The target was an acetolactate synthase from Rhodobacterales, possibly a single domain of it.

Target sequence: MIQKAQISSVCALLAATSVQAQSMIEVPSGQPVTFQDVIWEAEGDENTYRFRYIAPEIARDGGSIDFDEAEGDLRYLCEQSALPALKRKERPVARIVITLSDRPVAFGETDPQATQFFDSYTPQGNSCIWEGF

Starting nanobody (VHH): EVQLVESGGRLVRTGGSLRLSCAASGFTFSIYVMGWFRQAPGKEREVVAAIKTSSGETTHASFVKGRFTISRDNAKNTVYLQMNSLKPEDTAVYYCAARTYSGDPYLENYDYWGQGTQVTVSS

Predicted structure:
């Protein structure tokens, strides 16, 4: 009874994770990239959106993409994936953080085996301006 | 391990110029951003400038208003901060910092820090 109704409800909720998270995203380096999730952090007047993507090829162990090759992918993802999604939902945005990870890492946790690469941007029109912070 | 060593801090008069250097050593090929921060007595540490190691793209804090310029020498794994038109309010300890791809993206933007170099600007 509970398991059957819970499975139906959970399946409906899990379908919300589904479509964009599983599609490959074309990036300048040509590496495989998929969407993981978005974390919204609002503090006072500041809205920060953390767009997290999975990029297995940045792995220190066995990956073929180094950070020089991935750097352009971060800005591209900000300008072509994150910012359009935020504009479509008409979200006020102070800052966008783009994270590539070679494997899923739970939000707020550190995985010493994971390779993670990130940049922070301020949106300006259709562009993402690197902040270095 | 990455190690960062700042140098060049000294006493200068208002309106003067100074160039700081930061030499990186150790596991330096993991560094993808280097930056300068400063901390005046009784104040919080604040970012001054940052540079990407691959593209050379830079950003500068608004309070330096083109007076300070970060630059990089790829051959030496060294970044510089050229400080012009110095003011007494620029008096601080200046820290070099580096971000690597093994850093914590949620709590600290920079993984490694130098020991700092003192800059004092007299009236």
């Amino acid at each position: 009874m509970i398991q059957k109704a819970q499975i139906s409800s959970v399946c409906a909720l899990l379908a919300a994770t589904s479509v964009q998270a599983q599609s490959m995203i074309e990036v300048p380096s040509g590496q495989p990239v998929t969407f993981q999730d978005v974390i919204w952090e609002a503090e006072g007047d500041e809205n920060t959106y953390r767009f997290r993507y999975i990029a297995p090829e940045i792995a220190r162990d066995g990956g073929s993409i180094d950070f020089d090759e991935a750097e352009g992918d971060l800005r591209y993802l900000c300008e072509q994936s994150a910012l359009p999604a935020l504009k479509r939902k008409e979200r006020p945005v102070a800052r966008i953080v783009i994270t590539l990870s070679d494997r899923p890492v739970a939000f707020g946790e550190t995985d010493p085996q994971a390779t993670q690469f990130f940049d922070s941007y301020t949106p300006q029109g259709n562009s993402c301006i690197w902040e270095g912070f | 391990e990455v190690q960062l060593v700042e140098s060049g801090g000294r006493l200068v008069r208002t309106g003067g110029s100074l160039r700081l250097s930061c030499a990186a050593s150790g596991f330096t090929f993991s560094i993808y951003v280097m930056g300068w921060f400063r901390q005046a007595p009784g104040k919080e540490r604040e970012v001054v400038a940052a540079i990407k190691t691959s593209s050379g793209e830079t950003t500068h804090a608004s309070f330096v208003k083109g007076r300070f310029t970060i630059s990089r020498d790829n051959a030496k794994n060294t970044v510089y901060l050229q400080m012009n038109s110095l003011k007494p309010e620029d008096t601080a300890v200046y820290y070099c910092a580096a971000r690597t791809y093994s850093g914590d993206p949620y709590l600290e933007n920079y993984d490694y820090w130098g020991q700092g170099t003192q800059v004092t600007v007299s009236s």

The site spanned the target's helical residues Phe67, Glu71 and Arg75, a strand from Gln116 to Ser120 with its neighbours, and the C-terminal stretch from Trp130 to Phe133. All structures and binding effects here were computed, not measured. Numbering is sequential along each chain and follows no antibody scheme. Every substitution was made in the binder, and each variant was compared with the parent sequence, the best design up to that point.

## Variant 1: Tyr32→Leu

Binder Tyr32 in CDR1 lay against target Phe67 and Phe117 and hydrogen-bonded to the target's Phe118 backbone. Replacing it with leucine was predicted to be harmless, but was not kept. Leucine retained only the Phe67 contact, while binder Arg99 picked up a bond to the Phe118 backbone, perhaps compensating.

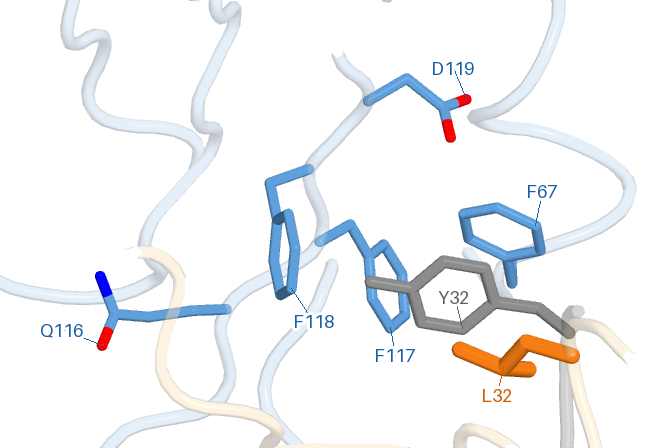
Tyr32→Leu, with the old side chain gray, the new one orange and target residues, including Phe67, Phe117 and Phe118, blue. In every panel, a dashed line is a polar contact in that particular model; the text counts only contacts that most of the models share.

## Variant 2: Ser30→Gly/Ile31→Val/Thr59→Gly/Asn109→Gln

Of these residues, only Thr59 in CDR2 made substantial contact, with target Trp130 and Glu131. The variant scored level with the parent sequence and was set aside. Gly59 merely grazed Trp130, but new contacts, including binder Ala50 against target Gly132, may have offset that.

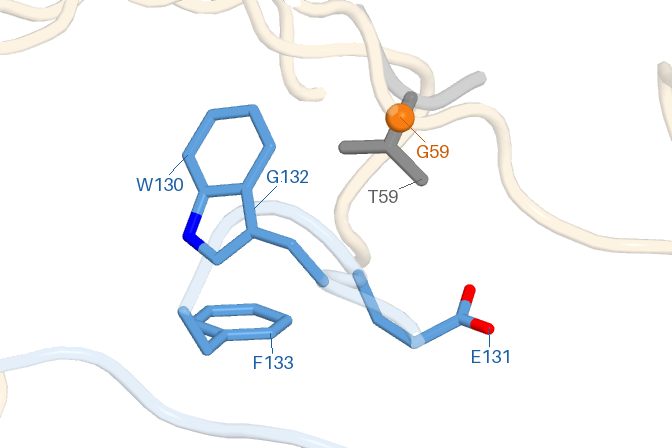
Thr59→Gly beside target Trp130 and Glu131.

## Variant 3: Lys52→Leu

Lys52 in CDR2 formed salt bridges with target Glu71 and Asp119 and rested on target Trp130. With leucine, the binder was predicted to bind far worse. No reliable pose emerged, probably because a neutral side chain could not pair with the two carboxylates.

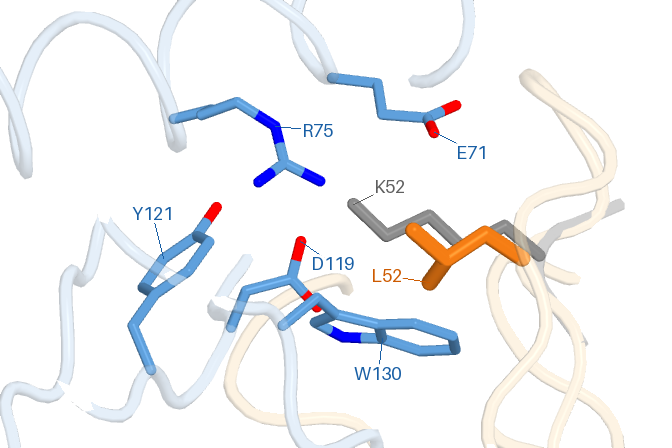
Lys52→Leu laid onto the earlier pose, near target Glu71, Asp119 and Trp130.

## Variant 4: Ala50→Gln/Lys52→Met/Tyr101→Phe

Lys52 changed again, along with Ala50, which skimmed target Trp130 and Gly132, and CDR3's Tyr101, which contacted target Arg60, Phe67 and Gln116. The predicted loss was large, again without a dependable pose. Removing the lysine's charge would explain both results, though the other substitutions may have contributed here.

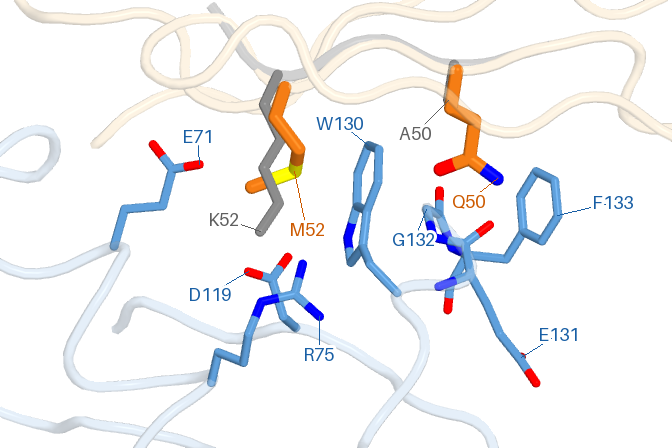
Lys52→Met and Ala50→Gln laid onto the earlier pose, near target Glu71, Asp119 and Trp130.

## Variant 5: Tyr32→His/Tyr101→Arg/Gly103→Val

Both tyrosines leaned on target Phe67, while Gly103 in CDR3 had no lasting contact. This variant was predicted to bind better and became the parent sequence. His32 stayed on Phe67, Arg101 only brushed the target, and Val103 reached target Phe118, whose backbone now bonded to binder Arg99. The added hydrophobic contact may have helped, but no substitution was tested alone.

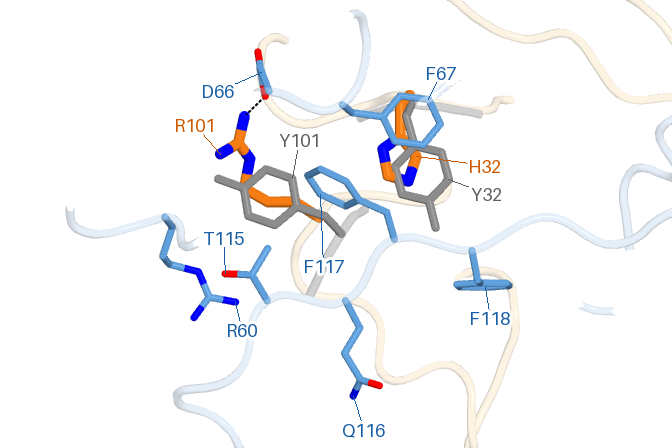
Tyr101→Arg and Tyr32→His near target Arg60, Phe67 and Phe118.

## Variant 6: Ile51→Leu/Arg101→Pro/Asp104→Glu/Tyr106→Arg

Binder Ile51, Arg101 and Asp104 made only glancing contacts, whereas Tyr106 in CDR3 lay against target Arg50 and Phe107 and hydrogen-bonded to target Arg52. The combination brought a predicted gain and was carried forward.

In a shifted pose, Pro101 met target Phe67 and Phe117 and formed a backbone hydrogen bond with target Phe118. Glu104 and Arg106 made salt bridges with target Arg50 and Glu41, respectively, and binder His32 gained a hydrogen bond to target Asp119. Leu51 remained peripheral. Matched charges and a closer CDR3 fit plausibly outweighed some lost CDR2 contacts.

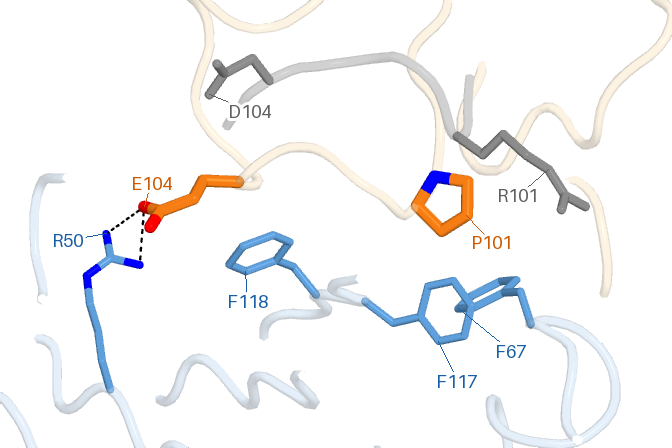
Arg101→Pro and Asp104→Glu near target Arg50, Phe67 and Phe118, with the old binder laid onto the new pose.

## Variant 7: His32→Ile

His32 now touched target Phe67 and hydrogen-bonded to target Asp119. Isoleucine was predicted to weaken binding greatly. It kept only the Phe67 contact, the pose moved, and binder Thr59 and Arg99 lost their bonds to the target's C-terminal backbone. Since leucine had been tolerated earlier, a polar group here seemed to matter once Asp119 was within reach.

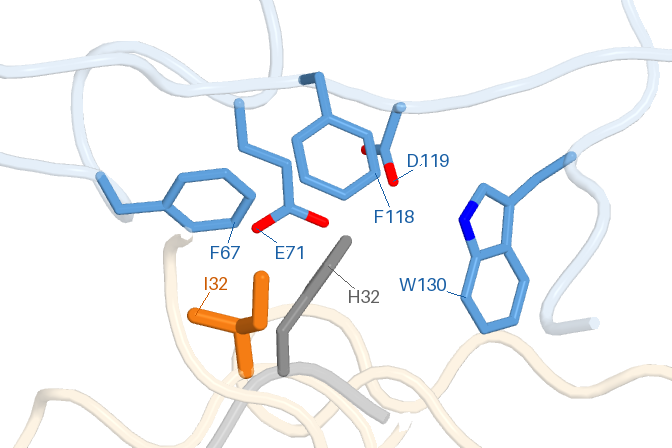
His32→Ile beside target Phe67 and Asp119.

## Variant 8: His32→Val/Ala50→Trp/Glu104→Met/Leu107→Ile

His32 and Glu104 had polar partners in target Asp119 and Arg50. Ala50 sat against target Gly132 and Phe133, and Leu107 grazed the latter. The variant scored far below the parent sequence. Trp50 spread over the target's C-terminal stretch, but Val32 lost the hydrogen bond and Met104 the salt bridge, which the extra packing apparently could not replace.

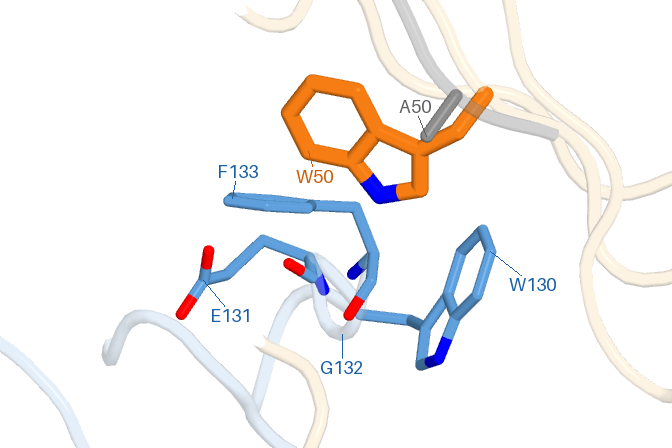
Ala50→Trp beside target Trp130, Glu131 and Phe133.

## Variant 9: Ser54→Arg

Ser54 in CDR2 hydrogen-bonded to target Glu71. Arginine was predicted to be very harmful. It formed a salt bridge with target Asp68 instead, while binder His32 and Thr59 lost their bonds to target Asp119 and Gly132. Accommodating the long side chain probably disturbed the wider interface.

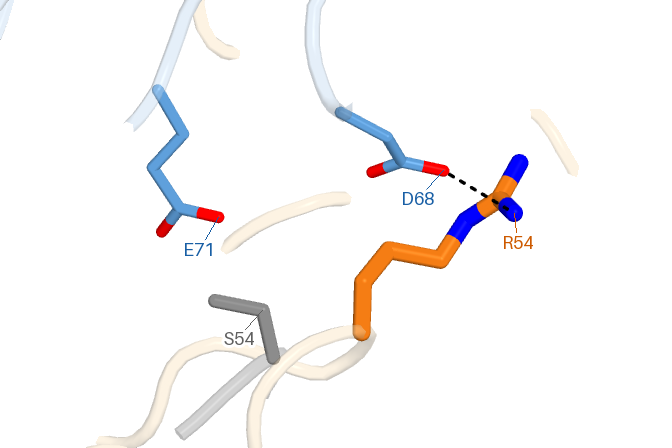
Ser54→Arg near target Asp68 and Glu71.

## Variant 10: Leu51→Gln/Pro105→Gln/Arg106→Tyr

In CDR3, Pro105 nestled against target Val97, Phe118 and Ser120, and Arg106 paired with target Glu41. Leu51 hardly reached the target. The variant was predicted to bind worse. The pose shifted, with Gln105 bonding to target Arg52 and Gln116 and Tyr106 resting on target Gly108. Losing the proline's fit, the salt bridge or both was the likely cost.

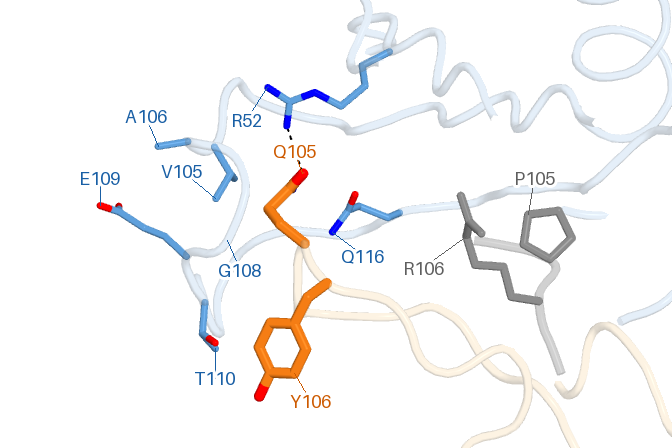
Pro105→Gln and Arg106→Tyr near target Arg52, Gly108 and Gln116, with the old binder laid onto the new pose.

## Variant 11: His32→Met/Ala50→Met/Thr58→Phe

His32 engaged target Phe67 and Asp119, Ala50 met target Gly132 and Phe133, and Thr58 in CDR2 skimmed target Trp130. A large predicted loss followed. Met50 and Phe58 kept their predecessors' contacts, but Met32 had no stable partner, making it the leading suspect without proving it responsible.

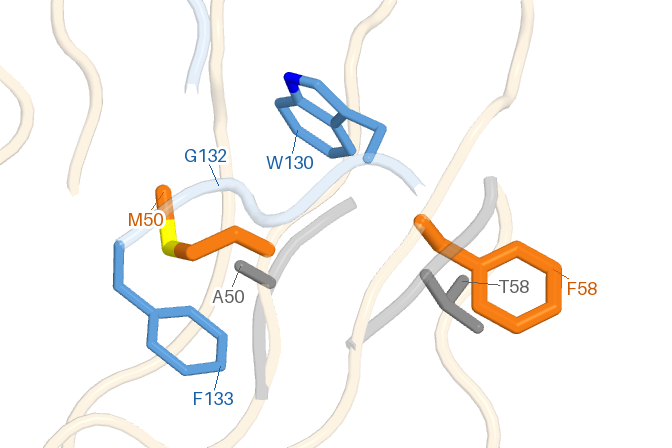
Ala50→Met and Thr58→Phe near target Trp130, Gly132 and Phe133.

## Variant 12: Thr58→Ala

Thr58 lay at the interface's edge, just reaching target Trp130. Alanine was predicted to be helpful, and this variant became the parent sequence. The contacts were unchanged and did not explain the gain.

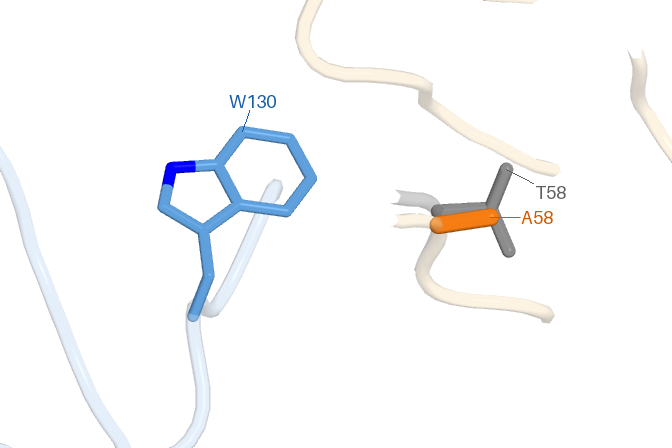
Thr58→Ala beside target Trp130.

## Variant 13: Phe29→Ser

Phe29 in CDR1 had no persistent contact with the target. The serine variant scored below the parent sequence. Serine made none either, so contacts offered no explanation, although this phenylalanine commonly supports CDR1 from within the fold.

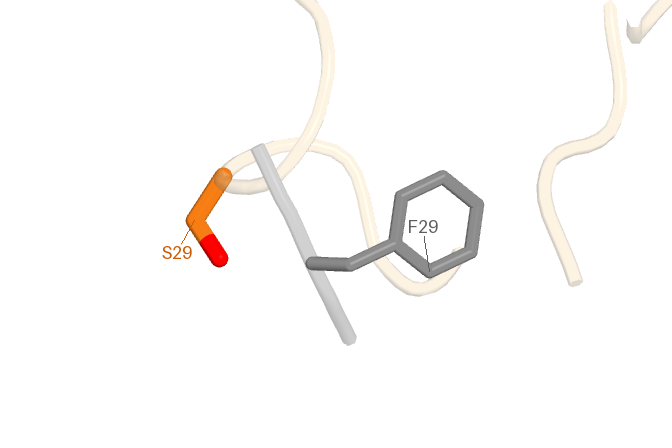
Phe29→Ser, with the old binder laid onto the new pose and no target residue close enough to draw.

## Variant 14: Thr59→Ile

Thr59 now hydrogen-bonded to the target's Gly132 backbone and touched target Phe133. Isoleucine was predicted to weaken binding sharply. It lay against target Glu131 and Phe133 without that bond, and binder Pro105 lost contact with target Val97 and Phe118. The hydroxyl probably mattered in this pose, as glycine had been tolerated before the bond existed.

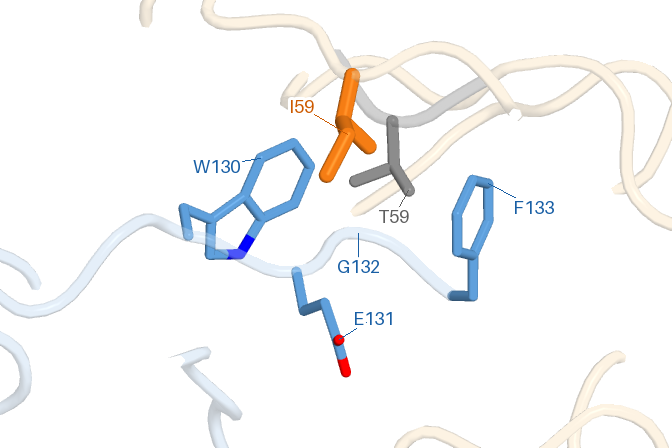
Thr59→Ile beside target Glu131, Gly132 and Phe133.

## Variant 15: His32→Tyr/Ala58→Thr/Val103→Ala/Arg106→Gly

His32 bonded to target Asp119 and Arg106 to target Glu41, while Ala58 and Val103 made only marginal contact. The variant was predicted to bind much worse. Tyr32 preserved the Asp119 bond, but Gly106 traded the salt bridge for a backbone bond with target Phe133, and binder Thr59 and Pro101 lost their hydrogen bonds. These losses and the reversal of Thr58→Ala may all have contributed.

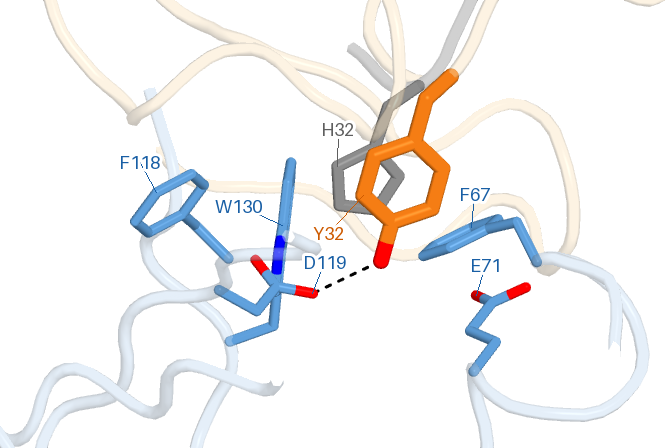
His32→Tyr near target Phe67, Glu71 and Asp119.

## The resulting design

Variant 12 was the best overall and was predicted to bind far better than the starting nanobody. It carried Tyr32→His/Ile51→Leu/Thr58→Ala/Tyr101→Pro/Gly103→Val/Asp104→Glu/Tyr106→Arg, and its interface was modelled with confidence.

Final sequence: EVQLVESGGRLVRTGGSLRLSCAASGFTFSIHVMGWFRQAPGKEREVVAALKTSSGEATHASFVKGRFTISRDNAKNTVYLQMNSLKPEDTAVYYCAARTPSVEPRLENYDYWGQGTQVTVSS

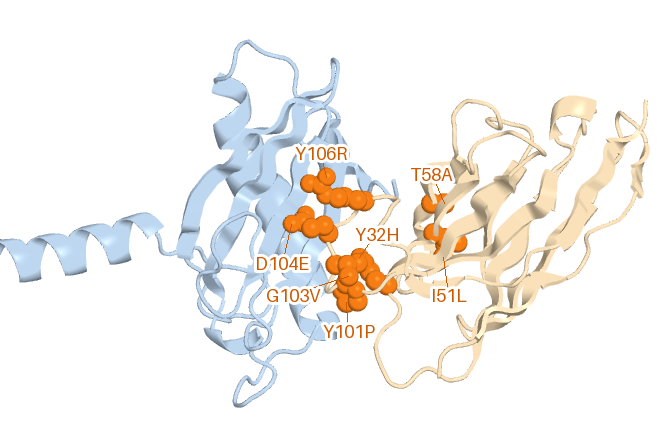
The final complex, with the target pale blue, the binder pale orange and side chains that differ from the start as orange spheres.

## What the target wants

The predictions favored a positive charge at binder position 52, between target Glu71 and Asp119. In the final pose they also favored compact hydrogen-bonding side chains: His32 for target Asp119, Ser54 for target Glu71 and Thr59 for the target's Gly132 backbone. Single substitutions supported each of these, as well as alanine at 58 and phenylalanine at 29.

In CDR3, where the evidence came only from combined substitutions, the models preferred prolines at 101 and 105 against target Phe67, Val97 and Phe118, an acid at 104 facing target Arg50, and a base at 106 facing target Glu41.

The predictions argued against aliphatic replacements at binder position 52 or, in the final pose, at 32 and 59, and against arginine at 54. New packing or a new salt bridge did not make up for disrupting these polar contacts.